The binder covered a patch of short loops and neighboring helical turns on a PTS EIIB type-3 domain-containing protein from Eubacteriales. This surface mixed serines, glycines and exposed backbone with nonpolar side chains and charged arginines. All structures and outcomes described here were computed, and none was measured in an experiment.

The target sequence was: MKIILVCYSGSSASILKDRMLAWCRANLIDADVIIASLAGLDEDQEDADIVLVGPQVRCALSNIRERVPEQIPVLAVDTRDYGMAKGDRIMQEALEEIRRFREQRGL

The starting design, a three-helix minibinder of 86 residues, was: PNLEGMTPKEREELIRLLKLMKKLDKAFLLFFGFVQDPKGKKVFEQALSILEKYDKKFDKADTMEEKMDVDEGFHEEFVELLEKNQ

Modelled complex:
Amino acid sequence: MKIILVCYSGSSASILKDRMLAWCRANLIDADVIIASLAGLDEDQEDADIVLVGPQVRCALSNIRERVPEQIPVLAVDTRDYGMAKGDRIMQEALEEIRRFREQRGL
Amino acid sequence: PNLEGMTPKEREELIRLLKLMKKLDKAFLLFFGFVQDPKGKKVFEQALSILEKYDKKFDKADTMEEKMDVDEGFHEEFVELLEKNQ
Repeated sequence: MKIILVCYSGSSASILKDRMLAWCRANLIDADVIIASLAGLDEDQEDADIVLVGPQVRCALSNIRERVPEQIPVLAVDTRDYGMAKGDRIMQEALEEIRRFREQRGL
Repeated sequence: PNLEGMTPKEREELIRLLKLMKKLDKAFLLFFGFVQDPKGKKVFEQALSILEKYDKKFDKADTMEEKMDVDEGFHEEFVELLEKNQ
């Protein structure tokens, strides 16, 4: 599973990434989280299962959606979950969004 | 406006956006410190109230300019709270 986390490429995203990966390991989920800047998004998104948009870049959500292939879901991260570094909550929401998006397009 | 060339206004808006994103990243890093500190519980609850307030304002905003106005206000109020209580 490949997750792109779009943010300002700063220290706050690294903390969240570490917590997301820790939850994945504890739940035997094989996942990789790639932190992408807004500028570098186009290079990292290929084969992504989902693109997560950090609250510090949420103003660019429309721009991000336009640049991500339509078959890949884009989800804005809940600001409270981001601020509390709740990697478990964020991973759970990402997995649910992937399932929901697949059902909409499953045919 | 076409190609990679931007109008001067479009360039100003991009610069504004990049500065805002950087400011918000620093603010969230500061907030992470309060989340871990038992002495920070009151500040944490006030910060959550600010997040909820500005999430609602953000959802109501229609244009990119309006959304940036909201998040600039968010940053100002959020950082003021956090810095005052360091």

Each variant was compared with its parent, the best design up to that point. The first carried methionine in place of Leu18, arginine in place of Leu20 and histidine in place of Phe74. The leucines had grazed target Tyr8 and Cys59, respectively, while Phe74 had no steady target partner. The variant ranked lower and could not be placed reliably on the target. Such marginal contacts did not explain the loss.

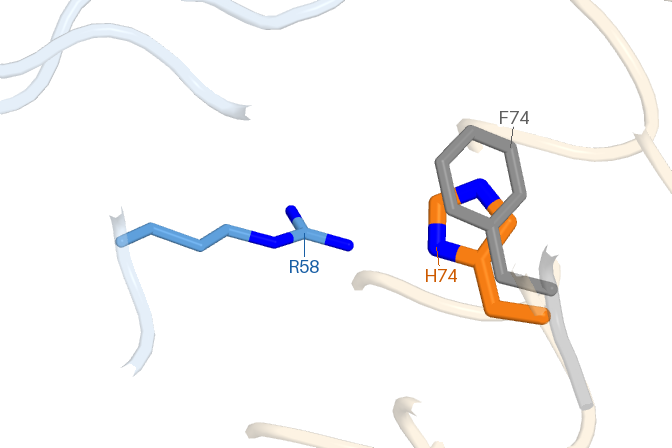
Histidine in place of Phe74, overlaid on the parent's pose near target Arg58, with the old side chain gray, the new one orange and target residues blue. Throughout, dashed lines are the polar contacts of just the one model drawn; the description keeps to bonds found in a majority of the models.

The second variant had methionine in place of Phe32 and aspartate in place of Phe58. Phe32 had rested against target Ser12, Ile15, Tyr82 and Gly83, and Phe58 against target Arg58 and Cys59. It came out far behind in the prediction, with no dependable binding geometry. Removing two rings probably cost nonpolar packing.

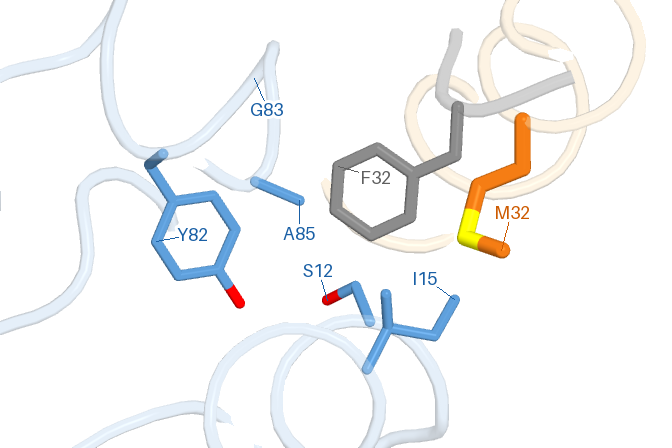
Methionine in place of Phe32, overlaid on the parent's pose beside target Ser12, Ile15, Tyr82 and Gly83.

Next came alanine in place of Met21, valine in place of Leu29 and tyrosine in place of Phe32, all on the first helix. Met21 had touched target Tyr8, Leu38, Gln56 and Val57, Leu29 target Ser11, and Phe32 the site around target Gly83. This variant scored far below the parent. Its placement was uncertain, and no single swap could be blamed.

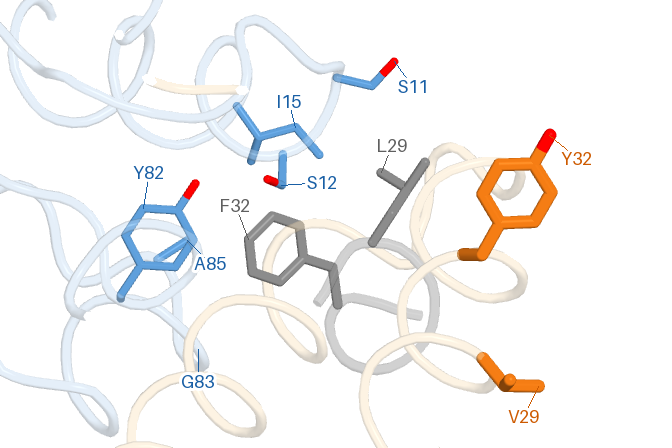
Tyrosine in place of Phe32 and valine in place of Leu29, overlaid near target Ser11, Ser12 and Gly83.

Another variant combined isoleucine in place of Met21, phenylalanine in place of Leu24 and leucine in place of Asp71. Met21 and Leu24 had both met target Gln56, while Asp71 had formed a salt bridge with target Arg58. The swaps were expected to reduce affinity sharply, and no convincing complex emerged. Crowding and the lost charge pair were plausible causes.

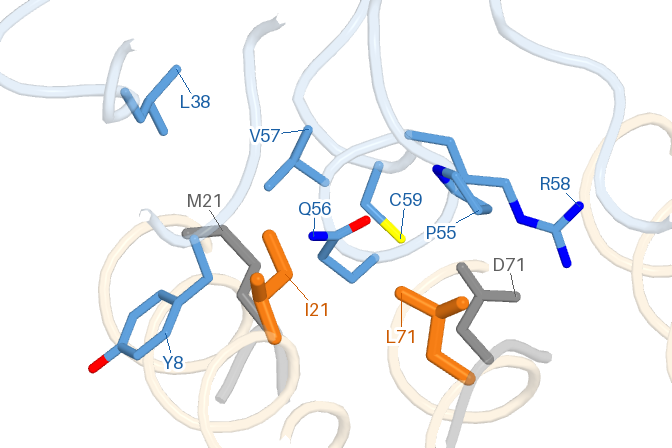
Isoleucine in place of Met21 and leucine in place of Asp71, overlaid near target Tyr8, Gln56 and Arg58.

Valine in place of Leu17 was then paired with arginine in place of Phe32. Leu17 had brushed target Leu38, Cys59 and Ala60, and Phe32 had lain between target Ser12 and Gly83. The pair ranked higher and became the parent. Val17 made no steady contact, but Arg32 hydrogen-bonded to the backbone of target Ser12, Tyr82 and Gly83. Arginine suits exposed carbonyl oxygens, although the gain could not be assigned to either swap.

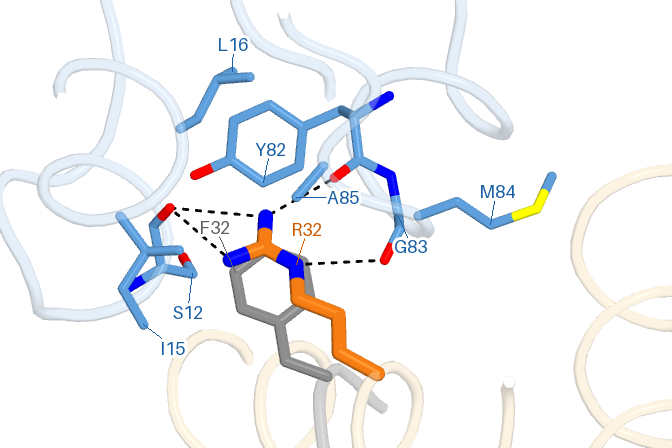
Arginine in place of Phe32, with target Ser12, Tyr82, Gly83, Met84 and Ala85.

Alanine in place of Met21, which in this parent lay against target Tyr8, was tried alone. It was predicted to boost binding greatly and was carried forward. Ala21 settled against target Gln56, as did binder Phe28, while binder Leu14 and Met64 reached target Leu38 and Ala60, respectively. The small side chain probably let the helix seat more closely, a benefit unseen when the same swap had different companions.

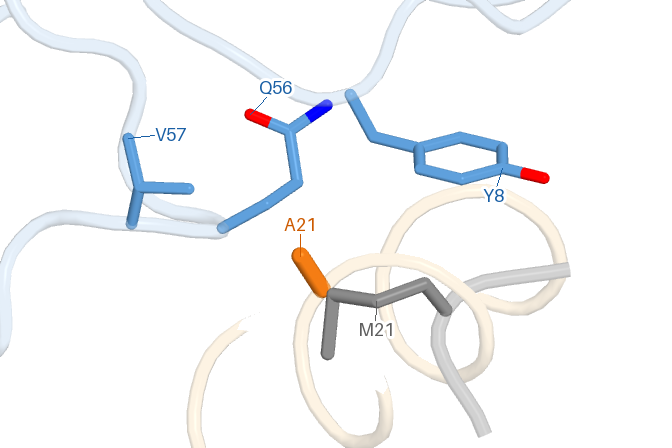
Alanine in place of Met21, with target Tyr8, Gln56 and Val57.

The seventh variant had leucine in place of Val17, methionine in place of Leu51 and leucine in place of Met68. Val17 had only skimmed the loop around target Val57, Leu51 had contacted target Thr79 and Arg80, and Met68 target Cys59. It scored above the parent, and all three swaps were kept. The restored Leu17 packed against target Val57, Cys59 and Ala60, while the other positions retained their partners. Leucine's longer reach may have helped, but was not tested alone.

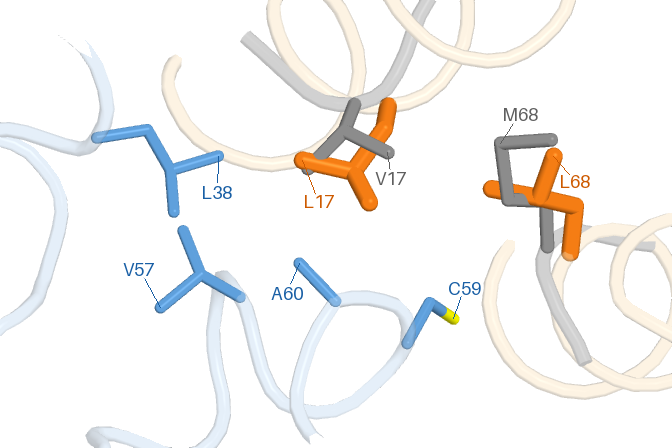
Leucine in place of both Val17 and Met68, with target Leu38, Val57, Cys59 and Ala60.

Arginine in place of Leu17 came with isoleucine in place of Asp55 and glycine in place of Lys67. Leu17 had covered target Val57, Cys59 and Ala60, and Lys67 had grazed that cysteine. Asp55 had made a salt bridge to target Arg58 and a hydrogen bond to target Thr79. The variant ranked far lower, with no reliable pose. It probably mismatched the surface twice, putting charge on a nonpolar patch and removing it beside an arginine.

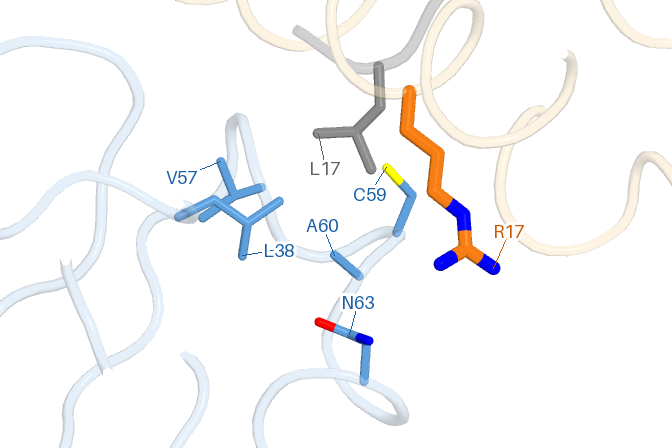
Arginine in place of Leu17, overlaid on the parent's pose near target Val57, Cys59 and Ala60.

The ninth variant carried methionine in place of Asp25, glutamine in place of Arg32 and valine in place of Leu68. Asp25 had hydrogen-bonded to the side chain and backbone of target Ser12, Arg32 had bonded to target backbone, and Leu68 had touched target Cys59. A large drop in affinity was predicted. Val68 kept its contact, but Met25 met only target Tyr8 and Gln32 scarcely reached the surface, suggesting that the grip around the serine had weakened.

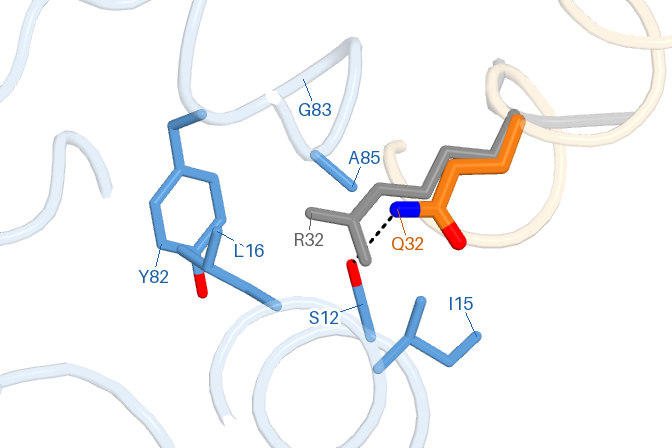
Glutamine in place of Arg32, with target Ser12, Ile15, Tyr82 and Gly83.

Phenylalanine in place of Arg32, on its own, removed the hydrogen bonds to target Ser12, Tyr82 and Gly83. The variant ranked level with the parent, which was retained. The ring lay against target Ile15, Arg19, Met84 and Ala85, so nonpolar packing apparently made up for the missing bonds.

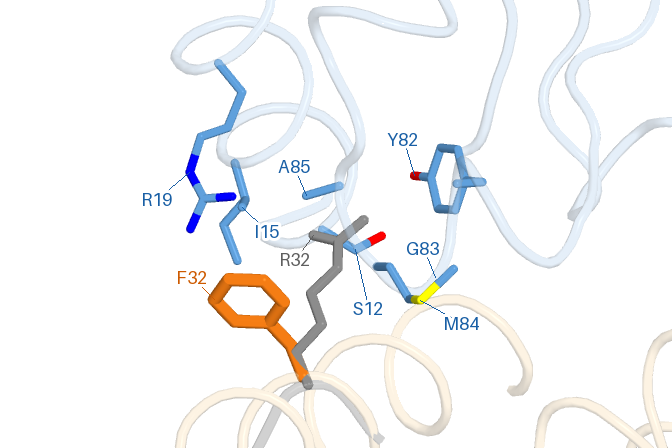
Phenylalanine in place of Arg32, with target Ile15, Arg19, Met84 and Ala85.

Phenylalanine in place of the backbone-bonding Arg32 was repeated alongside aspartate in place of Glu52, which had lacked a steady target contact. Predicted binding was essentially unchanged, and neither swap was kept. The ring packed as before, and Asp52 formed a salt bridge with target Arg80. Such pairs often gain little when water competes for both charges.

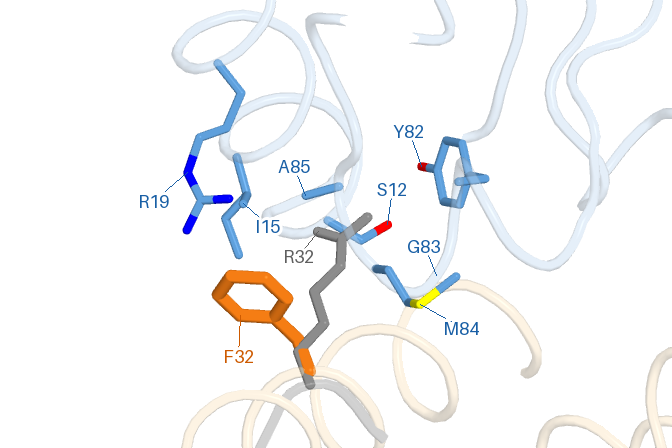
Phenylalanine in place of Arg32, with target Ser12, Ile15, Arg19 and Met84.

Proline in place of Arg32 was combined with glutamine in place of Leu48 and lysine in place of Asp62. Arg32 had held target backbone, Leu48 had touched target Arg80 and Met84, and Asp62, in a binder loop, had no steady partner. The variant came out behind in the prediction. Pro32 only grazed target Gly83, Gln48 kept just target Arg80, and Lys62 remained free. Proline probably offered too little contact and may have strained the helix.

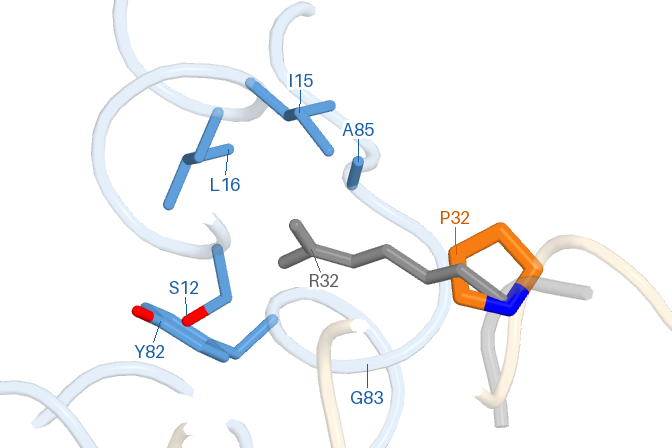
Proline in place of Arg32, with target Ser12, Ile15, Tyr82 and Gly83.

The next variant had alanine in place of Asp25, glycine in place of Leu29 and histidine in place of Lys67. Asp25 and Leu29 had together covered target Tyr8, Gly10, Ser11 and Ser12, while Lys67 had brushed target Cys59. These swaps were predicted to diminish binding greatly. His67 packed against the cysteine, but Ala25 kept only target Tyr8 and Gly29 had no steady contact, again implicating the serine region.

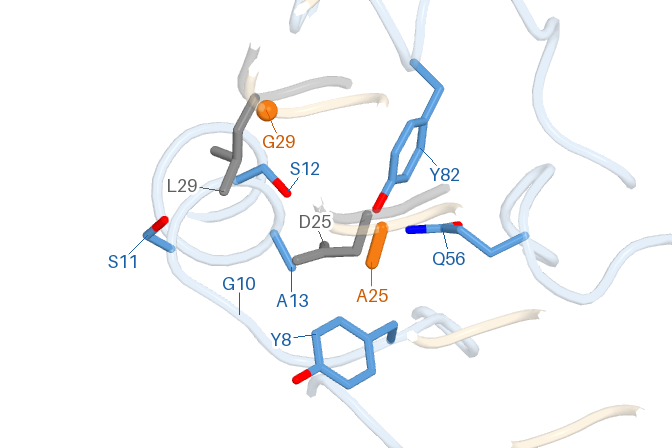
Alanine in place of Asp25 and glycine in place of Leu29, with target Tyr8, Gly10, Ser11 and Ser12.

Methionine in place of Ala21 and tyrosine in place of Asp25 altered the residues facing target Gln56 and Ser12, respectively. The variant scored far below the parent. The binder adopted a different pose, with Met21 against target Ser12 and Tyr25 lacking a steady partner. The added bulk and lost hydrogen bonds probably disfavored the earlier seating.

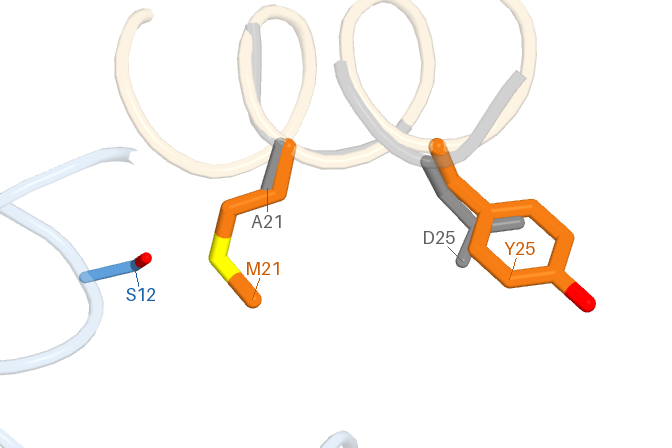
Tyrosine in place of Asp25 and methionine in place of Ala21 near target Ser12, with the parent overlaid on the variant's pose.

Valine in place of Leu14 accompanied phenylalanine in place of Arg32 and methionine in place of Phe58. Leu14 had grazed target Leu38, Arg32 had bonded to target backbone, and Phe58 had covered target Arg58 and Cys59. The prediction put this variant far behind. Val14 lost contact, Phe32 still packed around target Ile15, and Met58 kept only target Arg58. Since Phe32 alone had been neutral, suspicion fell on the other swaps, especially the loss of the Phe58 ring.

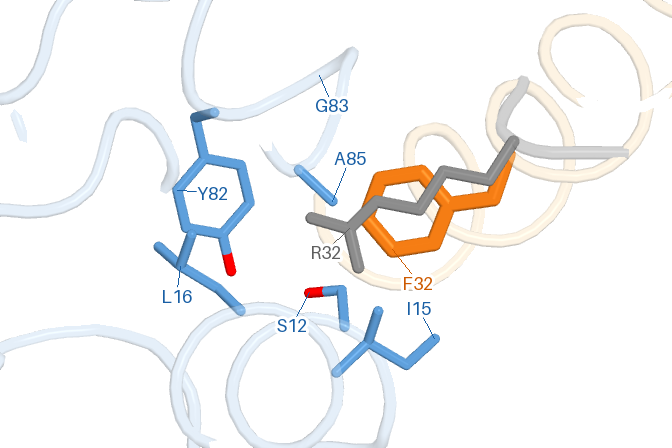
Phenylalanine in place of Arg32, with target Ser12, Ile15, Gly83 and Ala85.

Phenylalanine in place of Leu29 was paired with valine in place of Phe44. Leu29 had touched target Ser11 and Ser12, and Phe44 target Met84. The variant scored about the same, so the parent stayed. Phe29 still met target Ser11, and Val44 target Met84. Binder Asp25 lost its bond to the backbone of target Ser12 but gained one to target Gln56, so small changes may have balanced out.

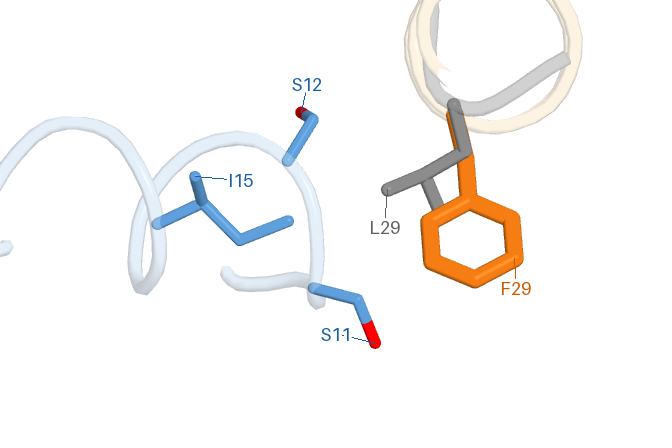
Phenylalanine in place of Leu29, with target Ser11, Ser12 and Ile15.

The best design overall was the seventh variant, which differed from the start by Ala21, Arg32, Met51 and Leu68. It ranked far higher than the start, and its interface was predicted with confidence.

Its sequence was: PNLEGMTPKEREELIRLLKLAKKLDKAFLLFRGFVQDPKGKKVFEQALSIMEKYDKKFDKADTMEEKLDVDEGFHEEFVELLEKNQ

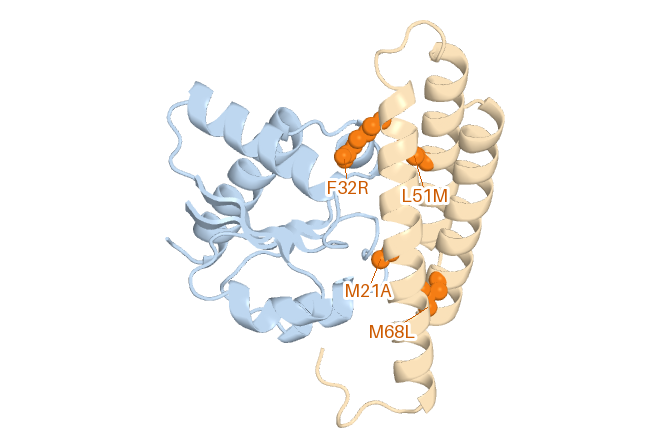
The final complex, with the target pale blue, the binder pale orange and side chains that differ from the start as orange spheres.

On the binder's first helix, the predictions favored a small residue at position 21 against target Gln56, the only improvement traced to a single swap. Position 32 accepted either arginine for backbone hydrogen bonds or phenylalanine for packing. Evidence from combined swaps supported leucine at 17 on the nonpolar target loop, aspartate at 25 bonded to target Ser12, and a sizeable nonpolar residue at 29. Binder Phe28 also packed broadly but was never varied.

On the other helices, the favored design surrounded target Arg58 and Cys59 with binder Asp55, Asp71 and Phe58, and set nonpolar residues at 44, 48 and 51 along target Thr79, Arg80 and Met84. The predictions argued against bulk at binder position 21 and, less directly, against charge at 17, glutamine or proline at 32, and losing the ring at 58 or the aspartates at 25, 55 and 71.